The starting design is an 84-residue minibinder that lays its second helix across the bacterial quinol monooxygenase YgiN.

Target sequence: MATQPRCTLTATLHARPEKRDELIKLLESFVPRSREEAGCLEYHFHVSDEDPNVFYFYENWTDRAALDVHLKLPYQTEWFAKHDEFLTRKAELQFFTMLSDYDK

Starting binder: MTPLELIELLMEIVEEELETASEEEKRALNDLERAFHQVKVEYMMGAYESDKEAVEALEEIVAKHERQGILDMSEYRQAIEDFQ

Here is the predicted structure of the unmutated complex.
Amino acid sequence: MATQPRCTLTATLHARPEKRDELIKLLESFVPRSREEAGCLEYHFHVSDEDPNVFYFYENWTDRAALDVHLKLPYQTEWFAKHDEFLTRKAELQFFTMLSDYDK
Amino acid sequence: MTPLELIELLMEIVEEELETASEEEKRALNDLERAFHQVKVEYMMGAYESDKEAVEALEEIVAKHERQGILDMSEYRQAIEDFQ
């Protein structure tokens, strides 16, 4: 049964050029792990067509509590502890409410 | 107490107030909850330079809602003051 997402999150990441390939491998590994979480409805990892060092996550969670669970998992907290080694600036986050029907 | 625990306390206060809120108050409380949650996520992801910066973000949220005059913000203000 598809559930209407109640927590939509976007994250933009600006990679240090010399860490780019290592970062891709790390963040790609998060995709299957995040999708196994019961509260994860969508988890998509992108690179910008205009800047090869810019990455973008589009995420849909059942609710904010599901996202909070995700952010406390060890693989996420380990990433947060070392993200400054990979990024030129802090991750940029935006939250959205999905107004359209998810299943249509 | 950590800023994370403070934010969670503030969000608990919002939930308690929603139980008896008028429709105008419900809209303001929902906005308040979203604002506190965004600070929570940013803090968990290391987006703030310091704990002080995170607390300042909470203070600005409270100040904004005080200026609106819809909600009684005294309990939120007191929780932040007790933290500091």

However reasonable they look, all structures and binding effects here are computed, not measured.

The binder's Gln38, Val41, Met44 and Met45 cover a hydrophobic patch formed by the target's Leu71, Phe80, Leu93 and Phe95. Beside it, binder His37 and Lys40 engage target Asp68, while binder Glu33 pairs with target Arg64. From the first helix, binder Glu8 reaches target Lys72. Each candidate below carries one substitution in the binder and is compared with the parent, meaning the best design up to that point.

Changing methionine 45 to histidine gives a poorer predicted binder. The methionine rests against target Phe80 and Leu93. Histidine keeps those neighbours, adding target Leu71 and a backbone hydrogen bond to His83, but further along the helix binder Glu33 and His37 lose their packing against target Arg64 and Phe95, respectively. A polar ring may suit this patch less well than a flexible, nonpolar chain.

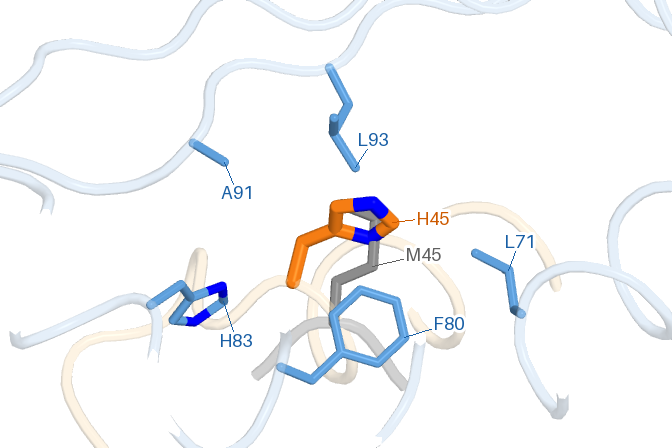
Methionine 45 to histidine near target Leu71, Phe80, His83 and Leu93, with the old side chain gray, the new one orange and target residues blue. Each close-up shows one of several predicted models, with close polar atoms joined by dashes; some don't hold up in repeat predictions, and the text doesn't count them.

With methionine 44 to glutamine, the modelled interface deteriorates sharply. Met44 lies against target Leu71 and Lys72, and the candidate has no reliable bound position. Glutamine is similar in length, so its polarity is the likely problem.

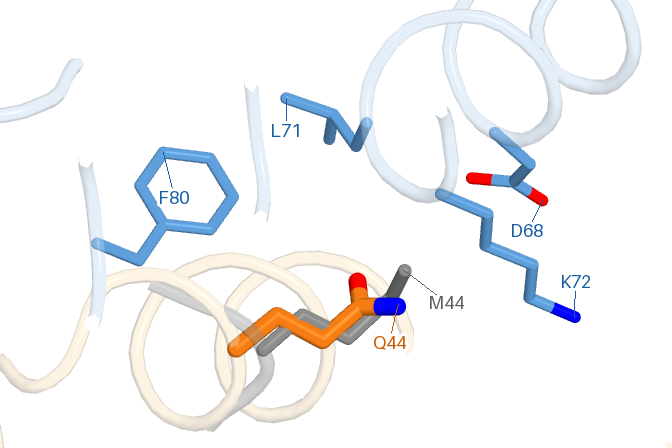
Methionine 44 to glutamine, with target Asp68, Leu71, Lys72 and Phe80.

Lysine 40 to histidine weakens the modelled interaction. The lysine's salt bridge to target Asp68 gives way to a glancing contact, presumably because histidine is shorter and mostly uncharged at neutral pH.

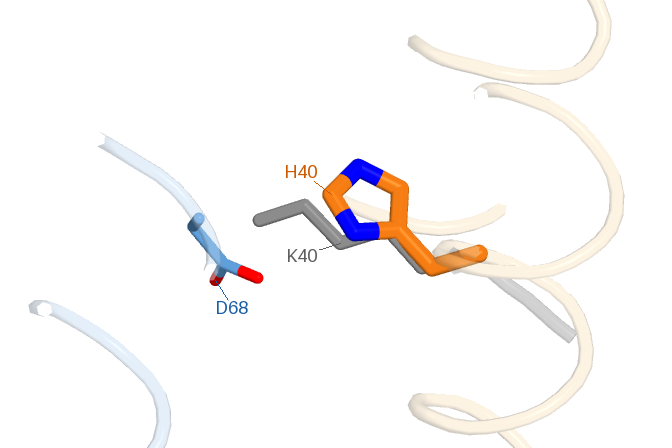
Lysine 40 to histidine beside target Asp68.

The candidate carrying methionine 44 to tryptophan is a poorer predicted binder. Tryptophan still touches target Lys72 but trades Leu71 for Asp68. The penalty is smaller than with glutamine, suggesting that nonpolar character helps here, though the rigid ring fits less well than methionine.

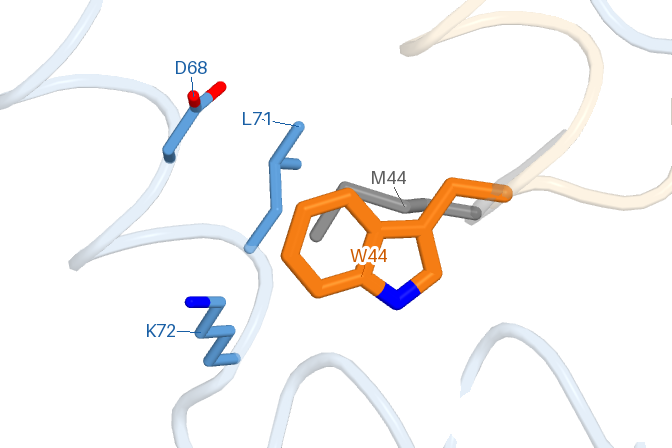
Methionine 44 to tryptophan, with target Asp68, Leu71 and Lys72.

On changing histidine 37 to aspartate, the modelled interaction gets much weaker. His37 sits against target Arg64 and Phe95 and hydrogen-bonds to Asp68. The candidate cannot be placed with confidence, but aspartate would remove the ring and probably put a negative charge next to that target carboxylate.

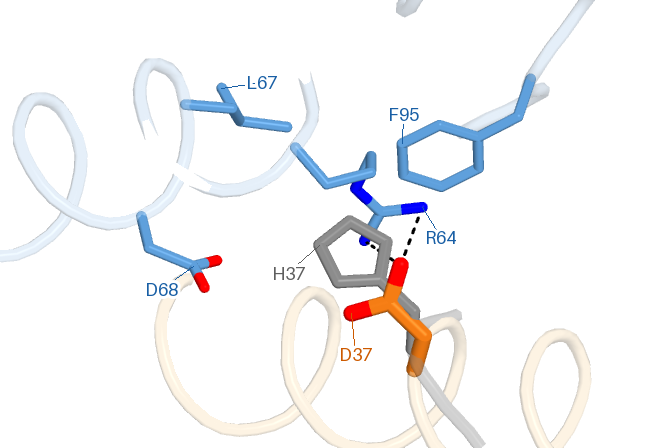
Histidine 37 to aspartate among target Arg64, Leu67, Asp68 and Phe95.

Valine 41 to glutamine makes a far poorer predicted binder. Valine nestles against target Leu71 and Phe95 in the middle of the interface, and no dependable arrangement emerges with glutamine. Burying a longer, polar side chain there is likely to be costly.

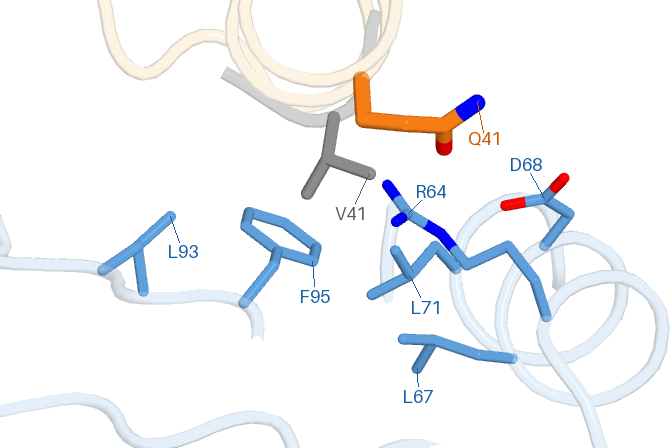
Valine 41 to glutamine, with target residues including Leu67, Leu71, Leu93 and Phe95.

Glutamate 49 to tyrosine leaves predicted binding about the same. In the loop after the second helix, glutamate only grazes target Lys90, whereas tyrosine lies against it. This extra contact at the rim brings no clear benefit, and the starting design remains the parent.

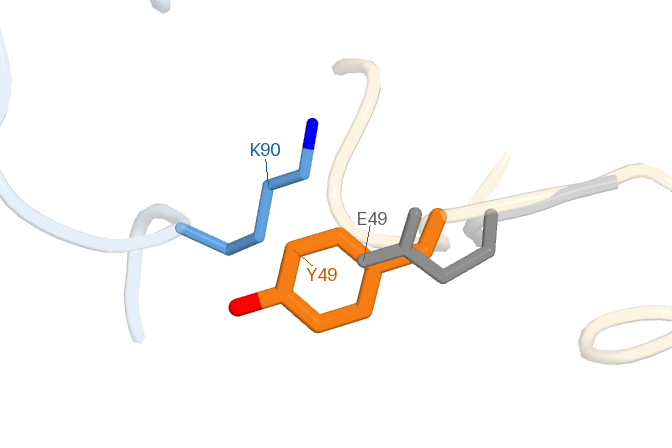
Glutamate 49 to tyrosine beside target Lys90.

The substitution of valine 41 to tryptophan makes the modelled interface deteriorate severely. Valine's fit against target Leu71 and Phe95 is replaced by an uncertain placement of the whole binder. Since tryptophan is also hydrophobic, the result points to a limit on size.

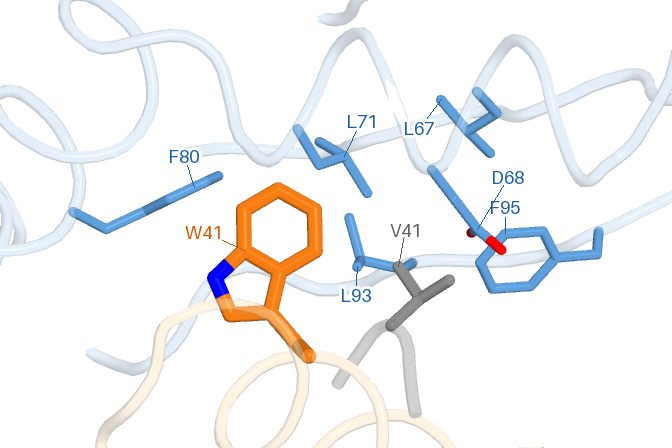
Valine 41 to tryptophan, with target Leu67, Asp68, Leu71, Phe80, Leu93 and Phe95.

With glycine 46 to lysine, the modelled interface improves. This loop glycine hardly reaches target His83 and Lys90. Lysine makes backbone hydrogen bonds to them and rests against target Phe80 and Ala81. Meanwhile, binder Glu42 gains contact with target Leu93, and binder Met45 with target Leu71, so this end of the helix may be seated more closely. The candidate becomes the parent.

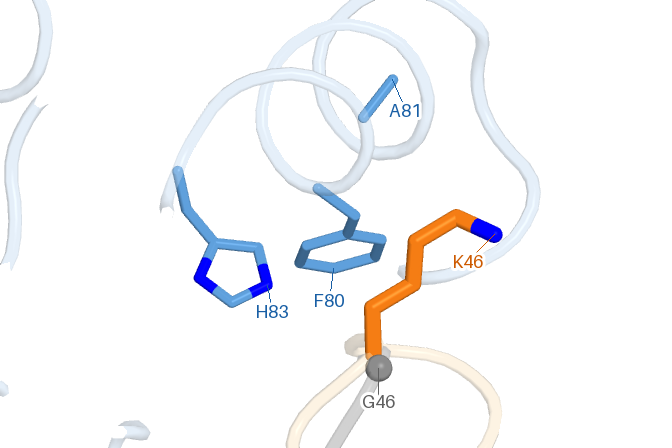
Glycine 46 to lysine near target Phe80, Ala81 and His83.

Valine 41 to tryptophan, now on the Lys46 parent, again gives a far poorer predicted binder. Where valine meets target Leu71 and Phe95, tryptophan yields no trustworthy complex. The altered loop apparently creates no extra room at the centre.

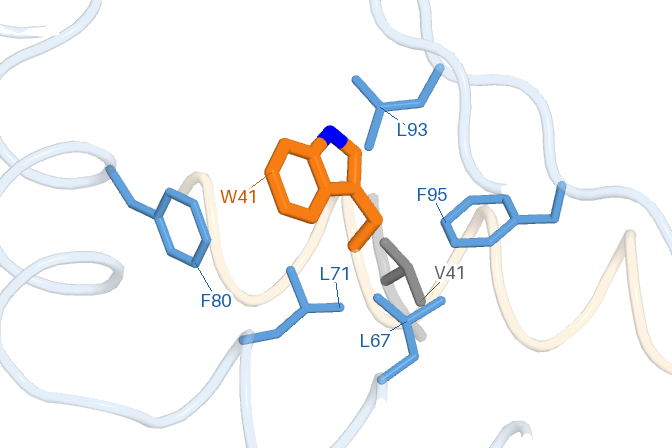
Valine 41 to tryptophan, with target Leu67, Leu71, Phe80, Leu93 and Phe95.

Changing lysine 46 to phenylalanine makes the modelled interaction weaker. The ring still touches target Phe80 and Ala81, but the backbone hydrogen bonds to His83 and Lys90 disappear, along with the packing that binder Glu42 and Met45 had gained. Lysine's advantage therefore seems to involve more than covering that surface, and it stays.

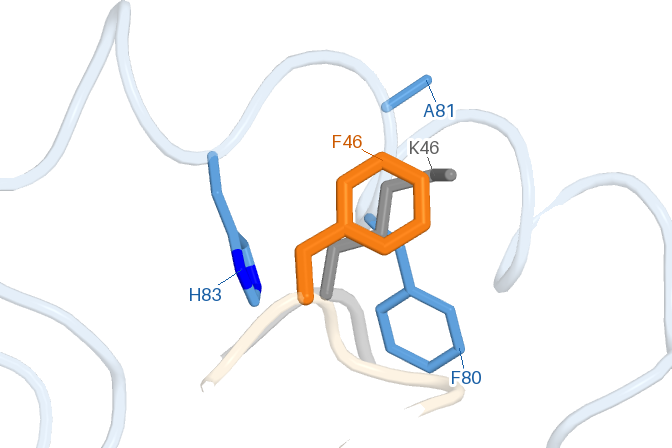
Lysine 46 to phenylalanine near target Phe80, Ala81 and His83.

Glutamate 33 to tryptophan greatly weakens the modelled interaction. It removes the salt bridge to target Arg64, and the binder's position becomes uncertain. Either the lost charge or the added bulk could be responsible.

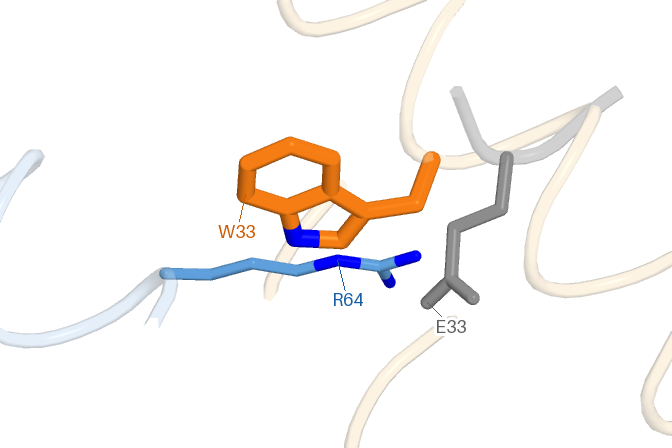
Glutamate 33 to tryptophan beside target Arg64.

The candidate with glutamate 33 to glycine is a better predicted binder. Glycine also gives up the salt bridge and scarcely meets target Arg64, yet binder Val41 now reaches target Leu67, and binder Glu42 reaches target Phe95. Removing the side chain may let the helix settle closer, which would make bulk the likelier problem with tryptophan. Gly33 joins Lys46 in the parent.

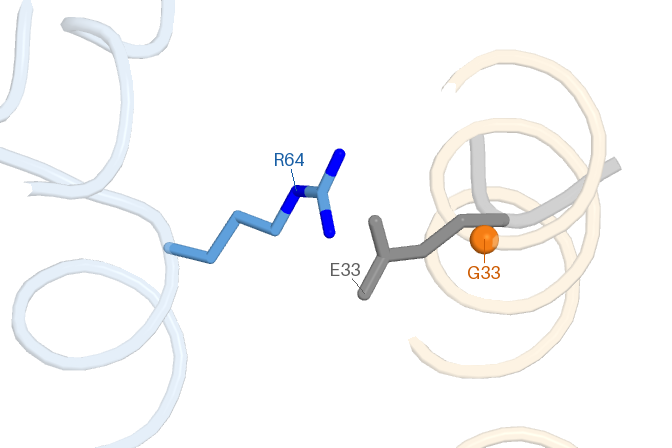
Glutamate 33 to glycine beside target Arg64.

With arginine 34 to glutamate, the modelled interface deteriorates badly. Arg34 only brushes target Arg64 and Thr97, and the candidate has no well-defined binding position. The contacts do not explain this, since an acid near the target's arginine would look favorable on charge alone.

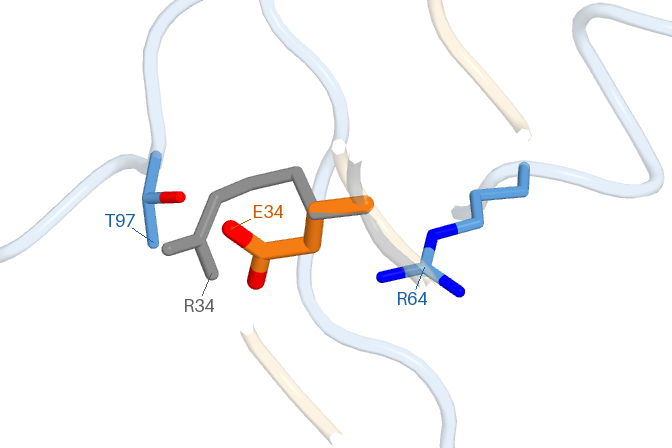
Arginine 34 to glutamate, laid onto the parent's pose, with target Arg64 and Thr97.

Arginine 34 to asparagine also produces a far poorer predicted binder. Unlike the lightly engaged arginine, asparagine hydrogen-bonds to target Arg64 and Thr97 and touches Phe95, but the binder shifts. Its Glu15 and Asn30 pick up target Arg64, and its His37 meets target Leu67. At the same time, binder Val41 loses target Leu67 and Leu71, and binder Glu42 loses target Leu93. The new contacts probably cannot repay the loss of central packing.

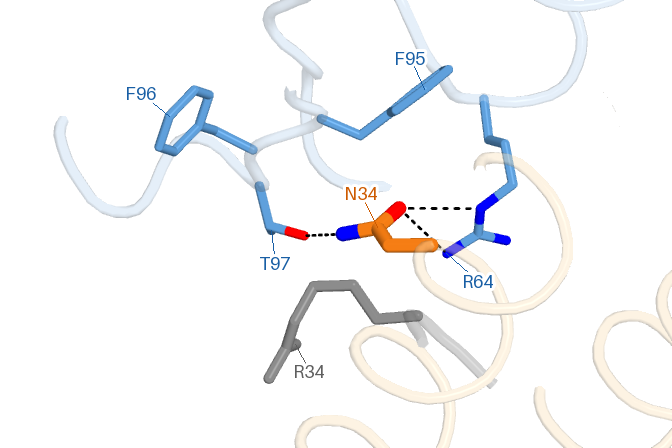
Arginine 34 to asparagine, with target Arg64, Phe95, Phe96 and Thr97.

On changing glutamate 42 to arginine, the modelled interaction gets stronger. Arginine preserves the packing against target Leu93 and Phe95 and adds a hydrogen bond to the backbone of Leu93. Its guanidinium group can donate to a backbone carbonyl, which a carboxylate cannot, and that plausibly explains the gain. Arg42 is carried into the parent.

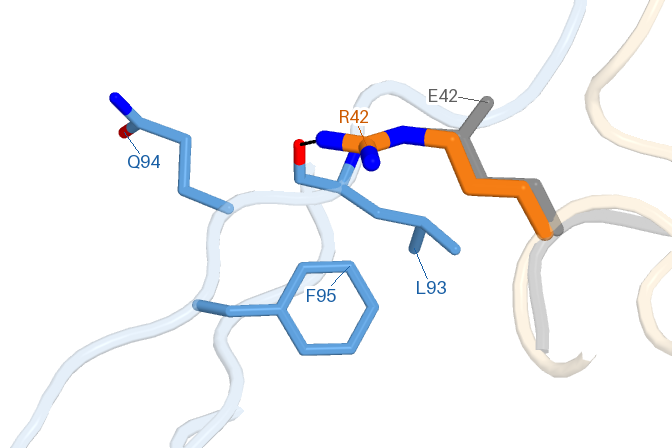
Glutamate 42 to arginine along target Leu93, Gln94 and Phe95.

Glutamine 38 to isoleucine makes no appreciable difference to predicted binding. Both side chains lean on target Phe95, and greater hydrophobicity appears to add little. The parent keeps Gln38.

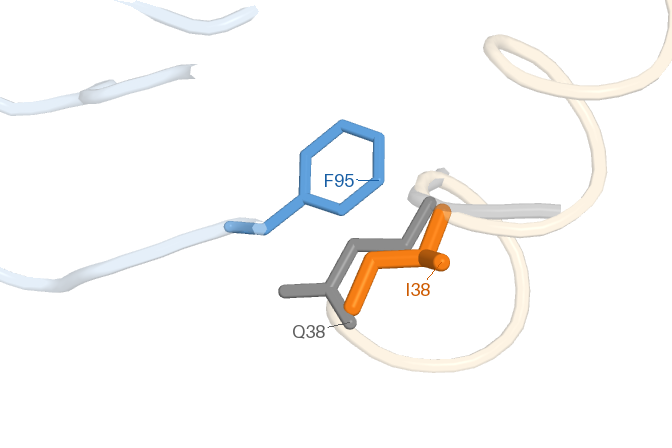
Glutamine 38 to isoleucine beside target Phe95.

The best design of the series combines glutamate 33 to glycine, glutamate 42 to arginine and glycine 46 to lysine. It is a far better predicted binder than the start, and its interface is modelled with confidence.

Final binder: MTPLELIELLMEIVEEELETASEEEKRALNDLGRAFHQVKVRYMMKAYESDKEAVEALEEIVAKHERQGILDMSEYRQAIEDFQ

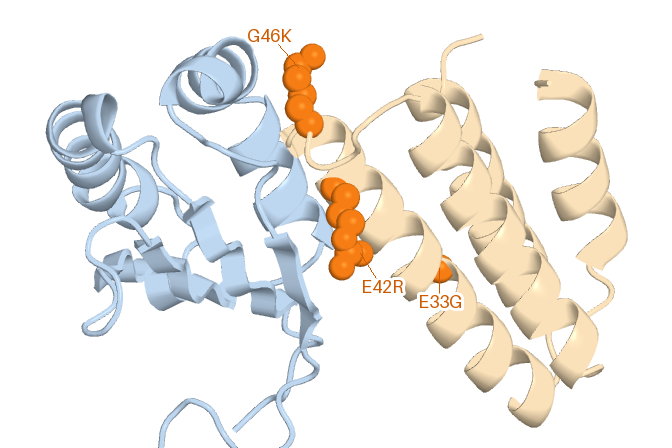
The whole final complex, with the target pale blue, the binder pale orange and the side chains that differ from the start as orange spheres.

Against this target, the predictions favor a helix with a closely fitted nonpolar centre. The binder's compact Val41 meets target Leu67, Leu71 and Phe95, while its flexible Met44 and Met45 together cover target Leu71, Phe80 and Leu93. On one flank, binder His37 and Lys40 supply a hydrogen bond and a positive charge for target Asp68. On the other, the models prefer a long hydrogen-bond donor, arginine, at binder position 42 to reach the target's strand backbone, and lysine at loop position 46 beside target Phe80.

Near target Arg64, the predictions favor glycine at binder position 33 and keeping binder Arg34, despite its like charge. Binder positions 38 and 49 tolerate the one alternative tried at each. The changes to avoid are polar or bulky replacements at binder positions 41 and 44, histidine at 40 or 45, an acid at 34 or 37, and large aromatic rings at 33 or 46. Extra contacts at the edge are also a poor predicted trade when they come at the expense of the hydrophobic centre.